# Fitting a nanobody to a bacterial NAD(P)H-dependent oxidoreductase

How do you cover a greasy stretch of helix bordered by polar and charged groups? At this site on a bacterial NAD(P)H-dependent oxidoreductase, a binder has to shield nonpolar side chains from water without stranding hydrogen-bonding groups or charges. The structures and binding effects below all come from prediction rather than experiment.

Target sequence: MIKIALIVGSTRPQRFADVPARWIAQGAAARPDLRMETLDLRDYALPFYQEPASPLASNGVYTHPAAETWRSKIGEFDGYIATVAEYNHGPTAVMKNALDSAFYEWNRKPIAFVGYGGAGGVRAIEQLRGVAIELQMAPVKAEVNIAMEPFVGMLTQGKTPDDYEHLVKARETMFDQLVWWGNALKAARERLAQAA

Starting nanobody sequence: QVQLQESGGGLVQAGGSLRLSCAASGNLSSFFLVGWYRQAPGKERELVAGIVRRTYLDYADSVKGRFTISRDNAKNTVYLQMNSLKPEDTAVYYCAVLRLVGGGISLDNGYWGQGTQVTVSS

Structure prediction before any mutation:
Amino acid sequence: MIKIALIVGSTRPQRFADVPARWIAQGAAARPDLRMETLDLRDYALPFYQEPASPLASNGVYTHPAAETWRSKIGEFDGYIATVAEYNHGPTAVMKNALDSAFYEWNRKPIAFVGYGGAGGVRAIEQLRGVAIELQMAPVKAEVNIAMEPFVGMLTQGKTPDDYEHLVKARETMFDQLVWWGNALKAARERLAQAA
Amino acid sequence: QVQLQESGGGLVQAGGSLRLSCAASGNLSSFFLVGWYRQAPGKERELVAGIVRRTYLDYADSVKGRFTISRDNAKNTVYLQMNSLKPEDTAVYYCAVLRLVGGGISLDNGYWGQGTQVTVSS
């Protein structure tokens, strides 16, 4: 059983992110092969990255107490799911900042993305995949994209994400890949720790 | 301000067709949703068809393949072509235009026409 953090990647009032976040958490609760905890960026009050060294060069040292709290918290997990809003063709500033506020704690762990918006968050996710690779994470191929049709249907027709079979299938495929990579990478990290 | 006037309703036999028109006074370009709602006796009002962000066509599942929404910008008019009508389509049909509010998670109260009755006999 692997521990997964669901990072809710926007902080604006009345954000849409709560919809996919609740839906992902509900799906995860039905799975025996993973355990999930929601991490809401609104709760962590991260400053904009302002350490003296760049994230790569920080050697895991963070001077701001909120960044240390975040680093310590995300280090507890074997893998991650992020909800991804697309602001102006890219990810939210708060999501990028959260990723920048740790380094070694991300290493050798999988990440998956749940995008939403008119284009399903695909452009923001594409940018975050590059960031994840730099952080030595394994971004899994499967993702969830809540695009225009489900968004409009939920807004105008009273539908939920469960009303869209392609979303349910995408979520379950994403969970399967996350669990596979999560177990493989956890075993590899444990072997390295034993050899040290 | 926007004023909306529906026309084209009436009595029709099952399997028949009707075309509803909604003549608008005012600029519709700022609205998120321009479309048609209906309300049958004893039921809640429901969206039938809408034009979202000027280009995306949204249809209720119960009317897909039978109804077509369109607009004529020169006449500032929105149409609902209703084919293969069923008794279940009997309702008052309202033209409406609504804005996206609440940070993108809800629709406002909008502007509404007075409604036109559609009755489909078996």

Numbering is sequential along each chain and follows no antibody scheme.

Initially, the binder's Phe32 (CDR1), Val52 and Tyr56 (CDR2), and Leu100 and Leu107 (CDR3) cover the target helix around Met148, Phe151, Val152 and Leu155. Binder Asp58 hydrogen-bonds to target Thr156, and framework Asp61 pairs with target Lys159. CDR3 also reaches a second target segment, Arg12 to Phe16. Each mutant is built on, and compared with, the best design so far.

## F32N

F32N is predicted to diminish binding. The binder's Phe32 rests against target Phe151 and Leu155, whereas Asn32 finds no stable partner. A short, polar amide is probably a poor cover for those hydrocarbon surfaces.

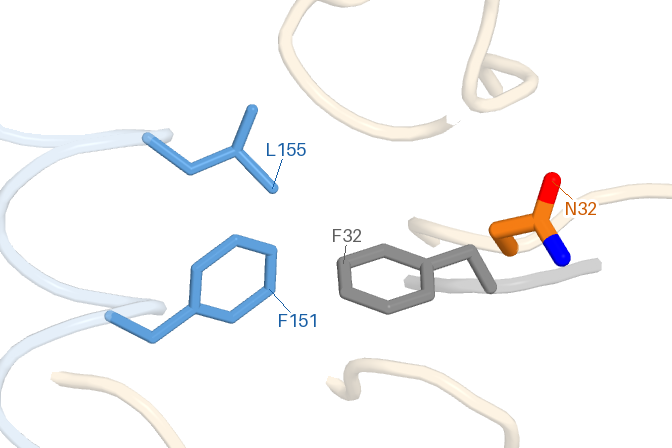
F32N beside target Phe151 and Leu155, with the old side chain gray, the new one orange and target residues blue. Only one of the repeated predictions is pictured each time, with dashes for its possible hydrogen bonds; the text counts only contacts that most of the models share.

## Y56G+L107D

Y56G+L107D is predicted to be severely damaging. Binder Tyr56 had covered target Met148, Glu149 and Val152, and Leu107 had leaned on target Leu155. The mutant has no reliable docked structure, so its contacts are unknown. Removing a ring and putting a charge beside a leucine are both plausible costs.

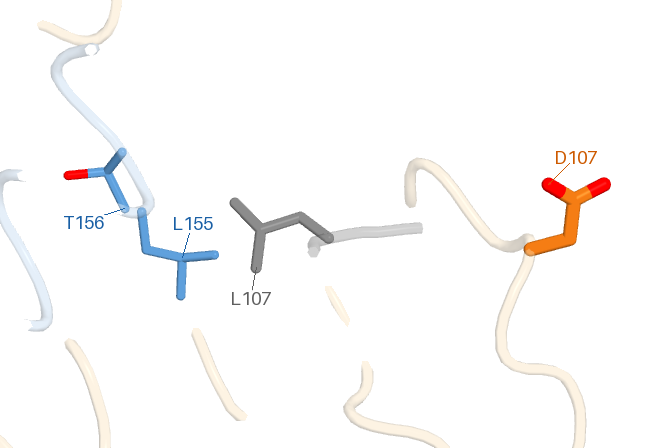
L107D, overlaid on the earlier design's pose, with target Leu155 and Thr156.

## F32L+G102N

F32L+G102N is predicted to diminish binding sharply, and again the binder cannot be placed with confidence. Leucine is greasy but lacks the broad face that Phe32 presents to target Phe151 and Leu155. In CDR3, Gly102 only grazes target Gln14, though asparagine could restrict the loop's shape. Either edit might be responsible.

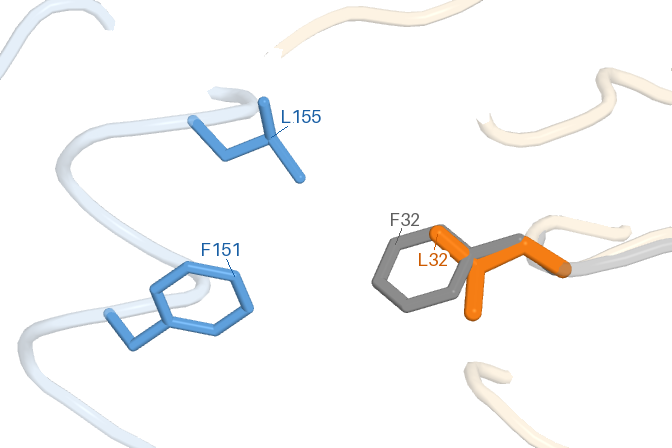
F32L, superimposed on the earlier design's pose, with target Phe151 and Leu155.

## Y56R+D58G

This CDR2 pair, Y56R+D58G, is predicted to be very harmful. No dependable binding mode emerges. Arginine might seem a match for target Glu149, but Tyr56 also covers target Met148 and Val152. Glycine, meanwhile, cannot reproduce Asp58's side-chain hydrogen bond to target Thr156 or its packing on Val152.

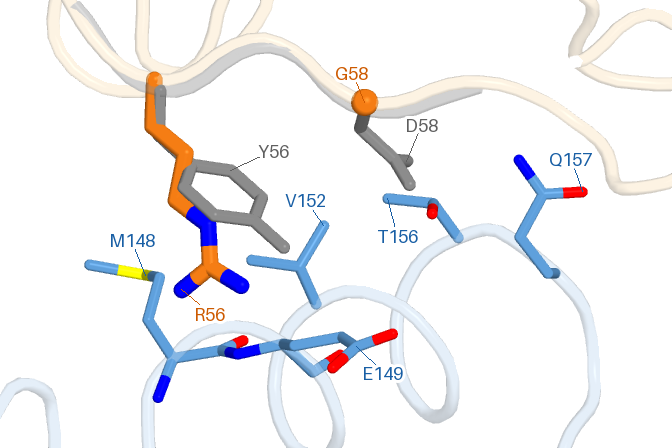
Y56R+D58G, placed on the earlier design's pose, with target Met148, Glu149, Val152, Thr156 and Gln157.

## N109D

N109D is predicted to be tolerated, with essentially no change. Neither residue at this CDR3 position holds a lasting contact with the target, which probably explains why the charge matters little. Binder Leu107 slips off target Leu155 at no evident cost. The starting design remains the best so far.

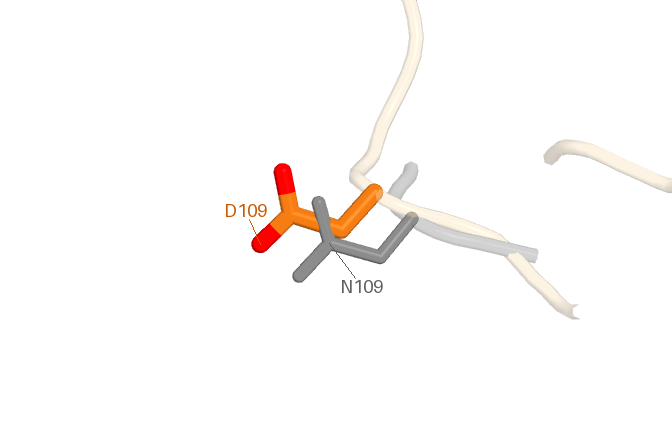
N109D, with no target residue near enough to be drawn.

## R53F+G103A

R53F+G103A is predicted to boost binding. In CDR2, Arg53 merely brushes target Met148, while Phe53 packs against it, a natural pairing of an aromatic ring with methionine.

In CDR3, Gly103's backbone hydrogen bond to target Arg12 gives way to Ala103 packing on Arg12 and Arg15 and bonding backbone to backbone with Gln14. Binder Ile105 shifts from target Phe16 to Gln14. Both edits add contact, so they share the credit, and both are carried forward.

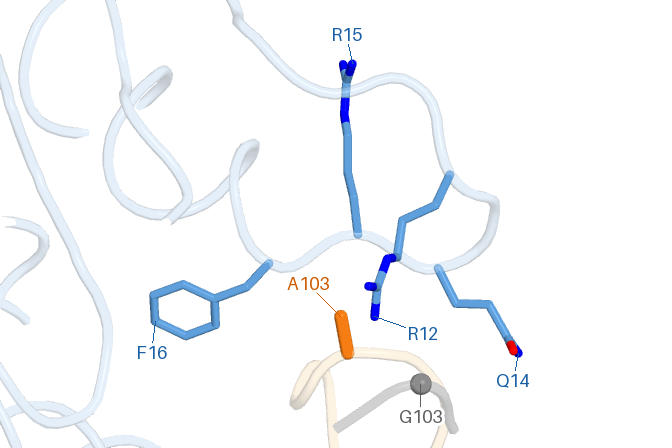
G103A with target Arg12, Gln14, Arg15 and Phe16.

## G102Q+G104L

G102Q+G104L is predicted to be advantageous. Where Gly102 hardly reached target Gln14, Gln102 makes a hydrogen bond to it involving the backbone. Leu104 only skims target Met154 and Leu155, much as Gly104 skimmed Phe16, Phe151 and Leu155.

The wider interface rearranges. Binder Phe53 spreads onto target Val152 and Leu155, and Phe32 reaches Thr156. Binder Leu47 leaves Thr156, Ala103 loses its bond to Gln14, and Ile105 stops packing there. Replacing two flexible glycines may favor a loop shape that seats the rings better. This mutant becomes the best design so far.

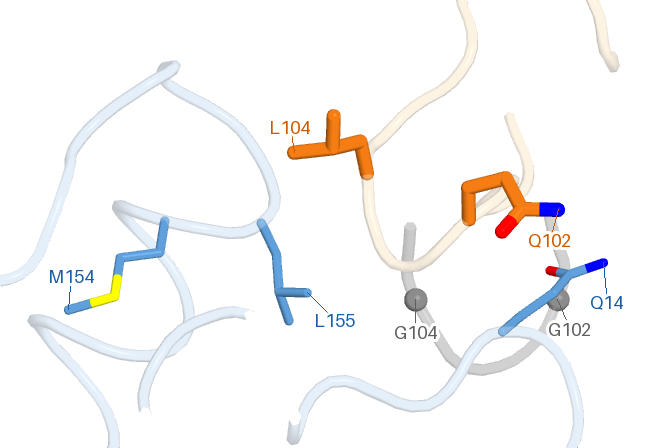
G102Q+G104L, with the old binder overlaid on the new pose, near target Gln14, Met154 and Leu155.

## F32L+F53M

F32L+F53M is predicted to be highly damaging. Binder Phe32 had packed on target Leu155 and Thr156, but Leu32 scarcely reaches Leu155. Met53 keeps target Met148 and Phe151 while giving up Phe53's hold on Val152 and Leu155. Binder Leu33 picks up Thr156, and Gln102 loses its bond to target Gln14. Both replacements are hydrophobic, which suggests that size and shape matter too.

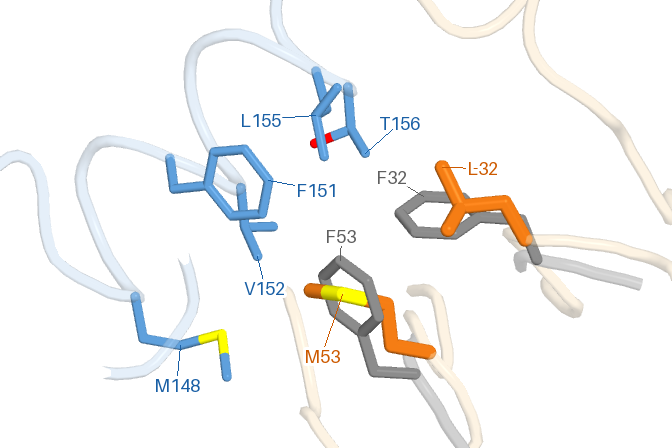
F32L+F53M with target Met148, Phe151, Val152, Leu155 and Thr156.

## F32Y

Adding one hydroxyl, F32Y, is predicted to be harmful. Tyr32 keeps none of Phe32's steady packing on target Leu155 and Thr156. New contacts from binder Leu33 to Thr156 and from Tyr56 to target Glu149 do not compensate. The hydroxyl may lack room or a partner, so aromaticity alone seems insufficient.

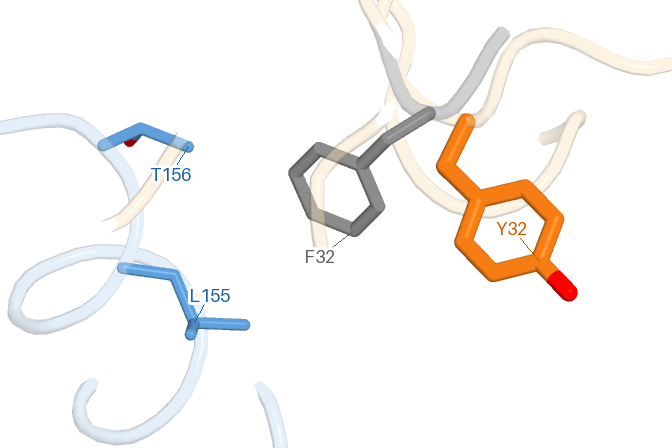
F32Y with target Leu155 and Thr156.

## I105V

I105V in CDR3 is predicted to be helpful. In the best design so far, Ile105 bonds backbone to backbone with target Leu155 and packs on Thr156. Val105 does the same, so the contacts do not explain the gain. A smaller branched side chain may simply fit more comfortably. The edit is kept.

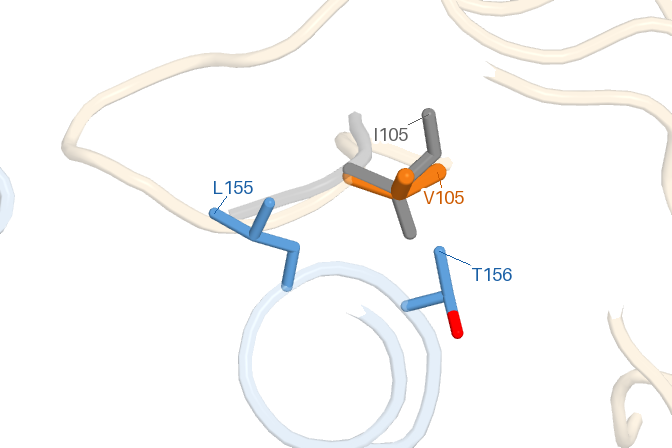
I105V with target Leu155 and Thr156.

## L100R+L104G

L100R+L104G is predicted to diminish binding greatly. Both binder leucines now sit on target Leu155, and the mutant loses both contacts. Arg100 turns to target Gln14, packing and hydrogen-bonding there, while Gly104 has no steady partner.

Binder Val101 gains target Thr156, but Ala103 leaves target Phe16, and the backbone hydrogen bonds of Tyr59 to target Gln157 and Gln102 to Gln14 disappear. The new polar contact appears to be poor repayment for the lost packing.

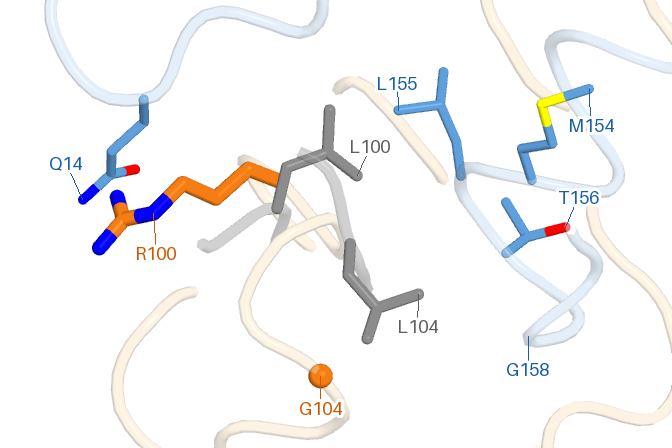
L100R+L104G with target Gln14, Met154, Leu155, Thr156 and Gly158.

## L104G+S106D

L104G+S106D is predicted to be damaging. Gly104 retains only a glancing contact with target Leu155, and binder Gln102 loses its bond to target Gln14. Neither Ser106 nor Asp106 engages the target steadily. The missing leucine is the likelier cause, although an effect of aspartate on the loop cannot be excluded.

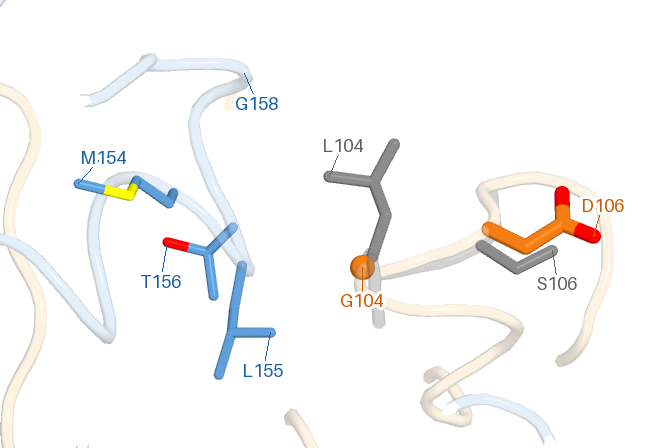
L104G+S106D with target Met154, Leu155, Thr156 and Gly158.

## L100R+Q102G

L100R+Q102G is predicted to diminish binding. This time Arg100 preserves Leu100's packing on target Leu155, but it brings a positive charge close to target Arg12, which may be repulsive. Gly102 keeps the hydrogen bond to target Gln14, so that bond does not require glutamine. Binder Tyr59 loses its bond to target Gln157, and Val105 stops packing on Thr156.

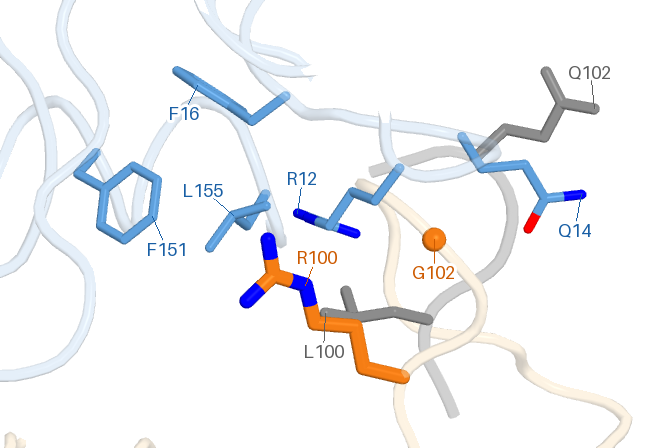
L100R+Q102G with target Arg12, Gln14, Phe16, Phe151 and Leu155.

## F53K+A103F

F53K+A103F is predicted to be strongly harmful. Binder Phe53 spans target Met148, Phe151, Val152 and Leu155, and Lys53 holds on to none of them. Phe103 packs on target Phe16, as Ala103 already did.

Binder Phe32 loses target Thr156, Tyr56 gains Glu149, and Gln102 trades its bond to Gln14 for packing. A charge in place of the ring at 53 is the most obvious liability, but the bulk at 103 could contribute.

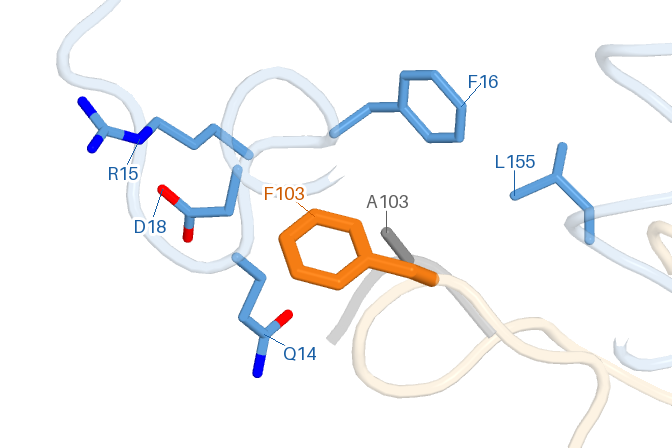
A103F with target Gln14, Arg15, Phe16, Asp18 and Leu155.

## V101Q+V105G

V101Q+V105G is predicted to be damaging. Binder residue 101 only brushes target Gln14 either way. Gly105 loses Val105's packing on target Thr156 and its backbone bond to Leu155. Binder Tyr59, Leu100 and Ala103 also let go of target Gln157, Leu155 and Phe16, respectively. Glycine could in principle make the same backbone bond, so valine may help by holding the loop in shape.

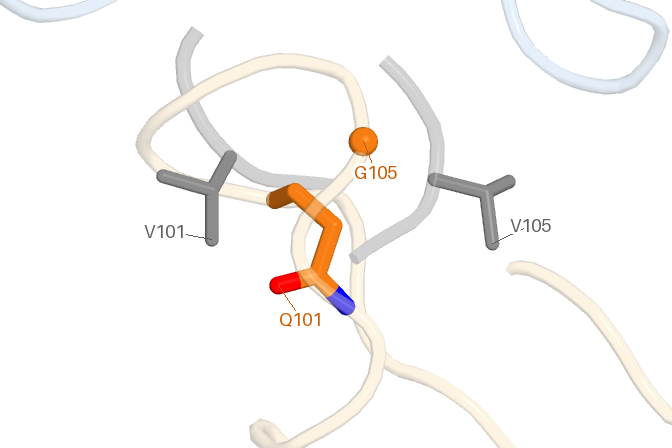
V101Q+V105G, with the old binder overlaid on the new pose and no target residue close enough to show.

## What this target wants from a binder

The best design overall carries R53F+G102Q+G103A+G104L+I105V. It has a confidently modelled interface and is predicted to bind far better than the starting nanobody.

Final sequence: QVQLQESGGGLVQAGGSLRLSCAASGNLSSFFLVGWYRQAPGKERELVAGIVFRTYLDYADSVKGRFTISRDNAKNTVYLQMNSLKPEDTAVYYCAVLRLVQALVSLDNGYWGQGTQVTVSS

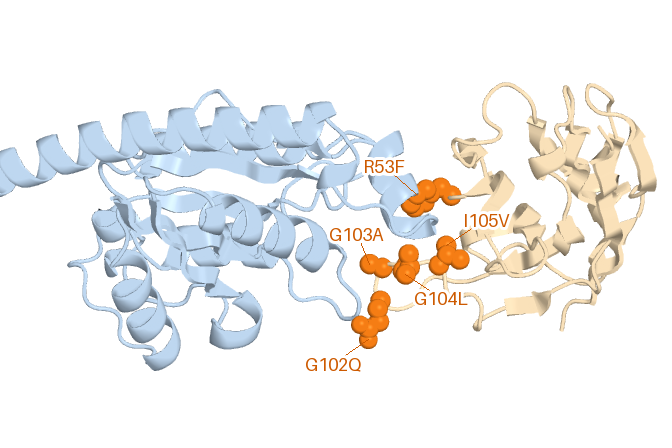
The final complex, with the target pale blue, the binder pale orange and side chains that differ from the start as orange spheres.

The predictions favor close nonpolar coverage of the target helix from Met148 to Thr156, especially Leu155. Phenylalanine suits binder positions 32 and 53, with Val52 and Tyr56 alongside. The evidence is cleanest at 32, where asparagine and tyrosine each fall short as single edits.

In CDR3, they favor leucines at 100 and 104 against target Leu155, alanine at 103 against Phe16, and valine over isoleucine at 105. Backbone hydrogen bonds from binder 102 to target Gln14 and from 105 to Leu155 accompany that packing.

Around the edge, the modelled interface uses polar partners. Binder Asp58 bonds to target Thr156 and Gln157, and Tyr59 to Gln157. Binder Asp61 and Lys64 form salt bridges with target Lys159 and Glu149, respectively, though neither is tested by an edit.

The predictions disfavor replacing the rings at 32 and 53 with aliphatic side chains, putting charges at 53, 56 or 100, and using glycine at 56, 58, 104 or 105. These warnings come from paired edits, so they are firmer for the combinations than for any one residue.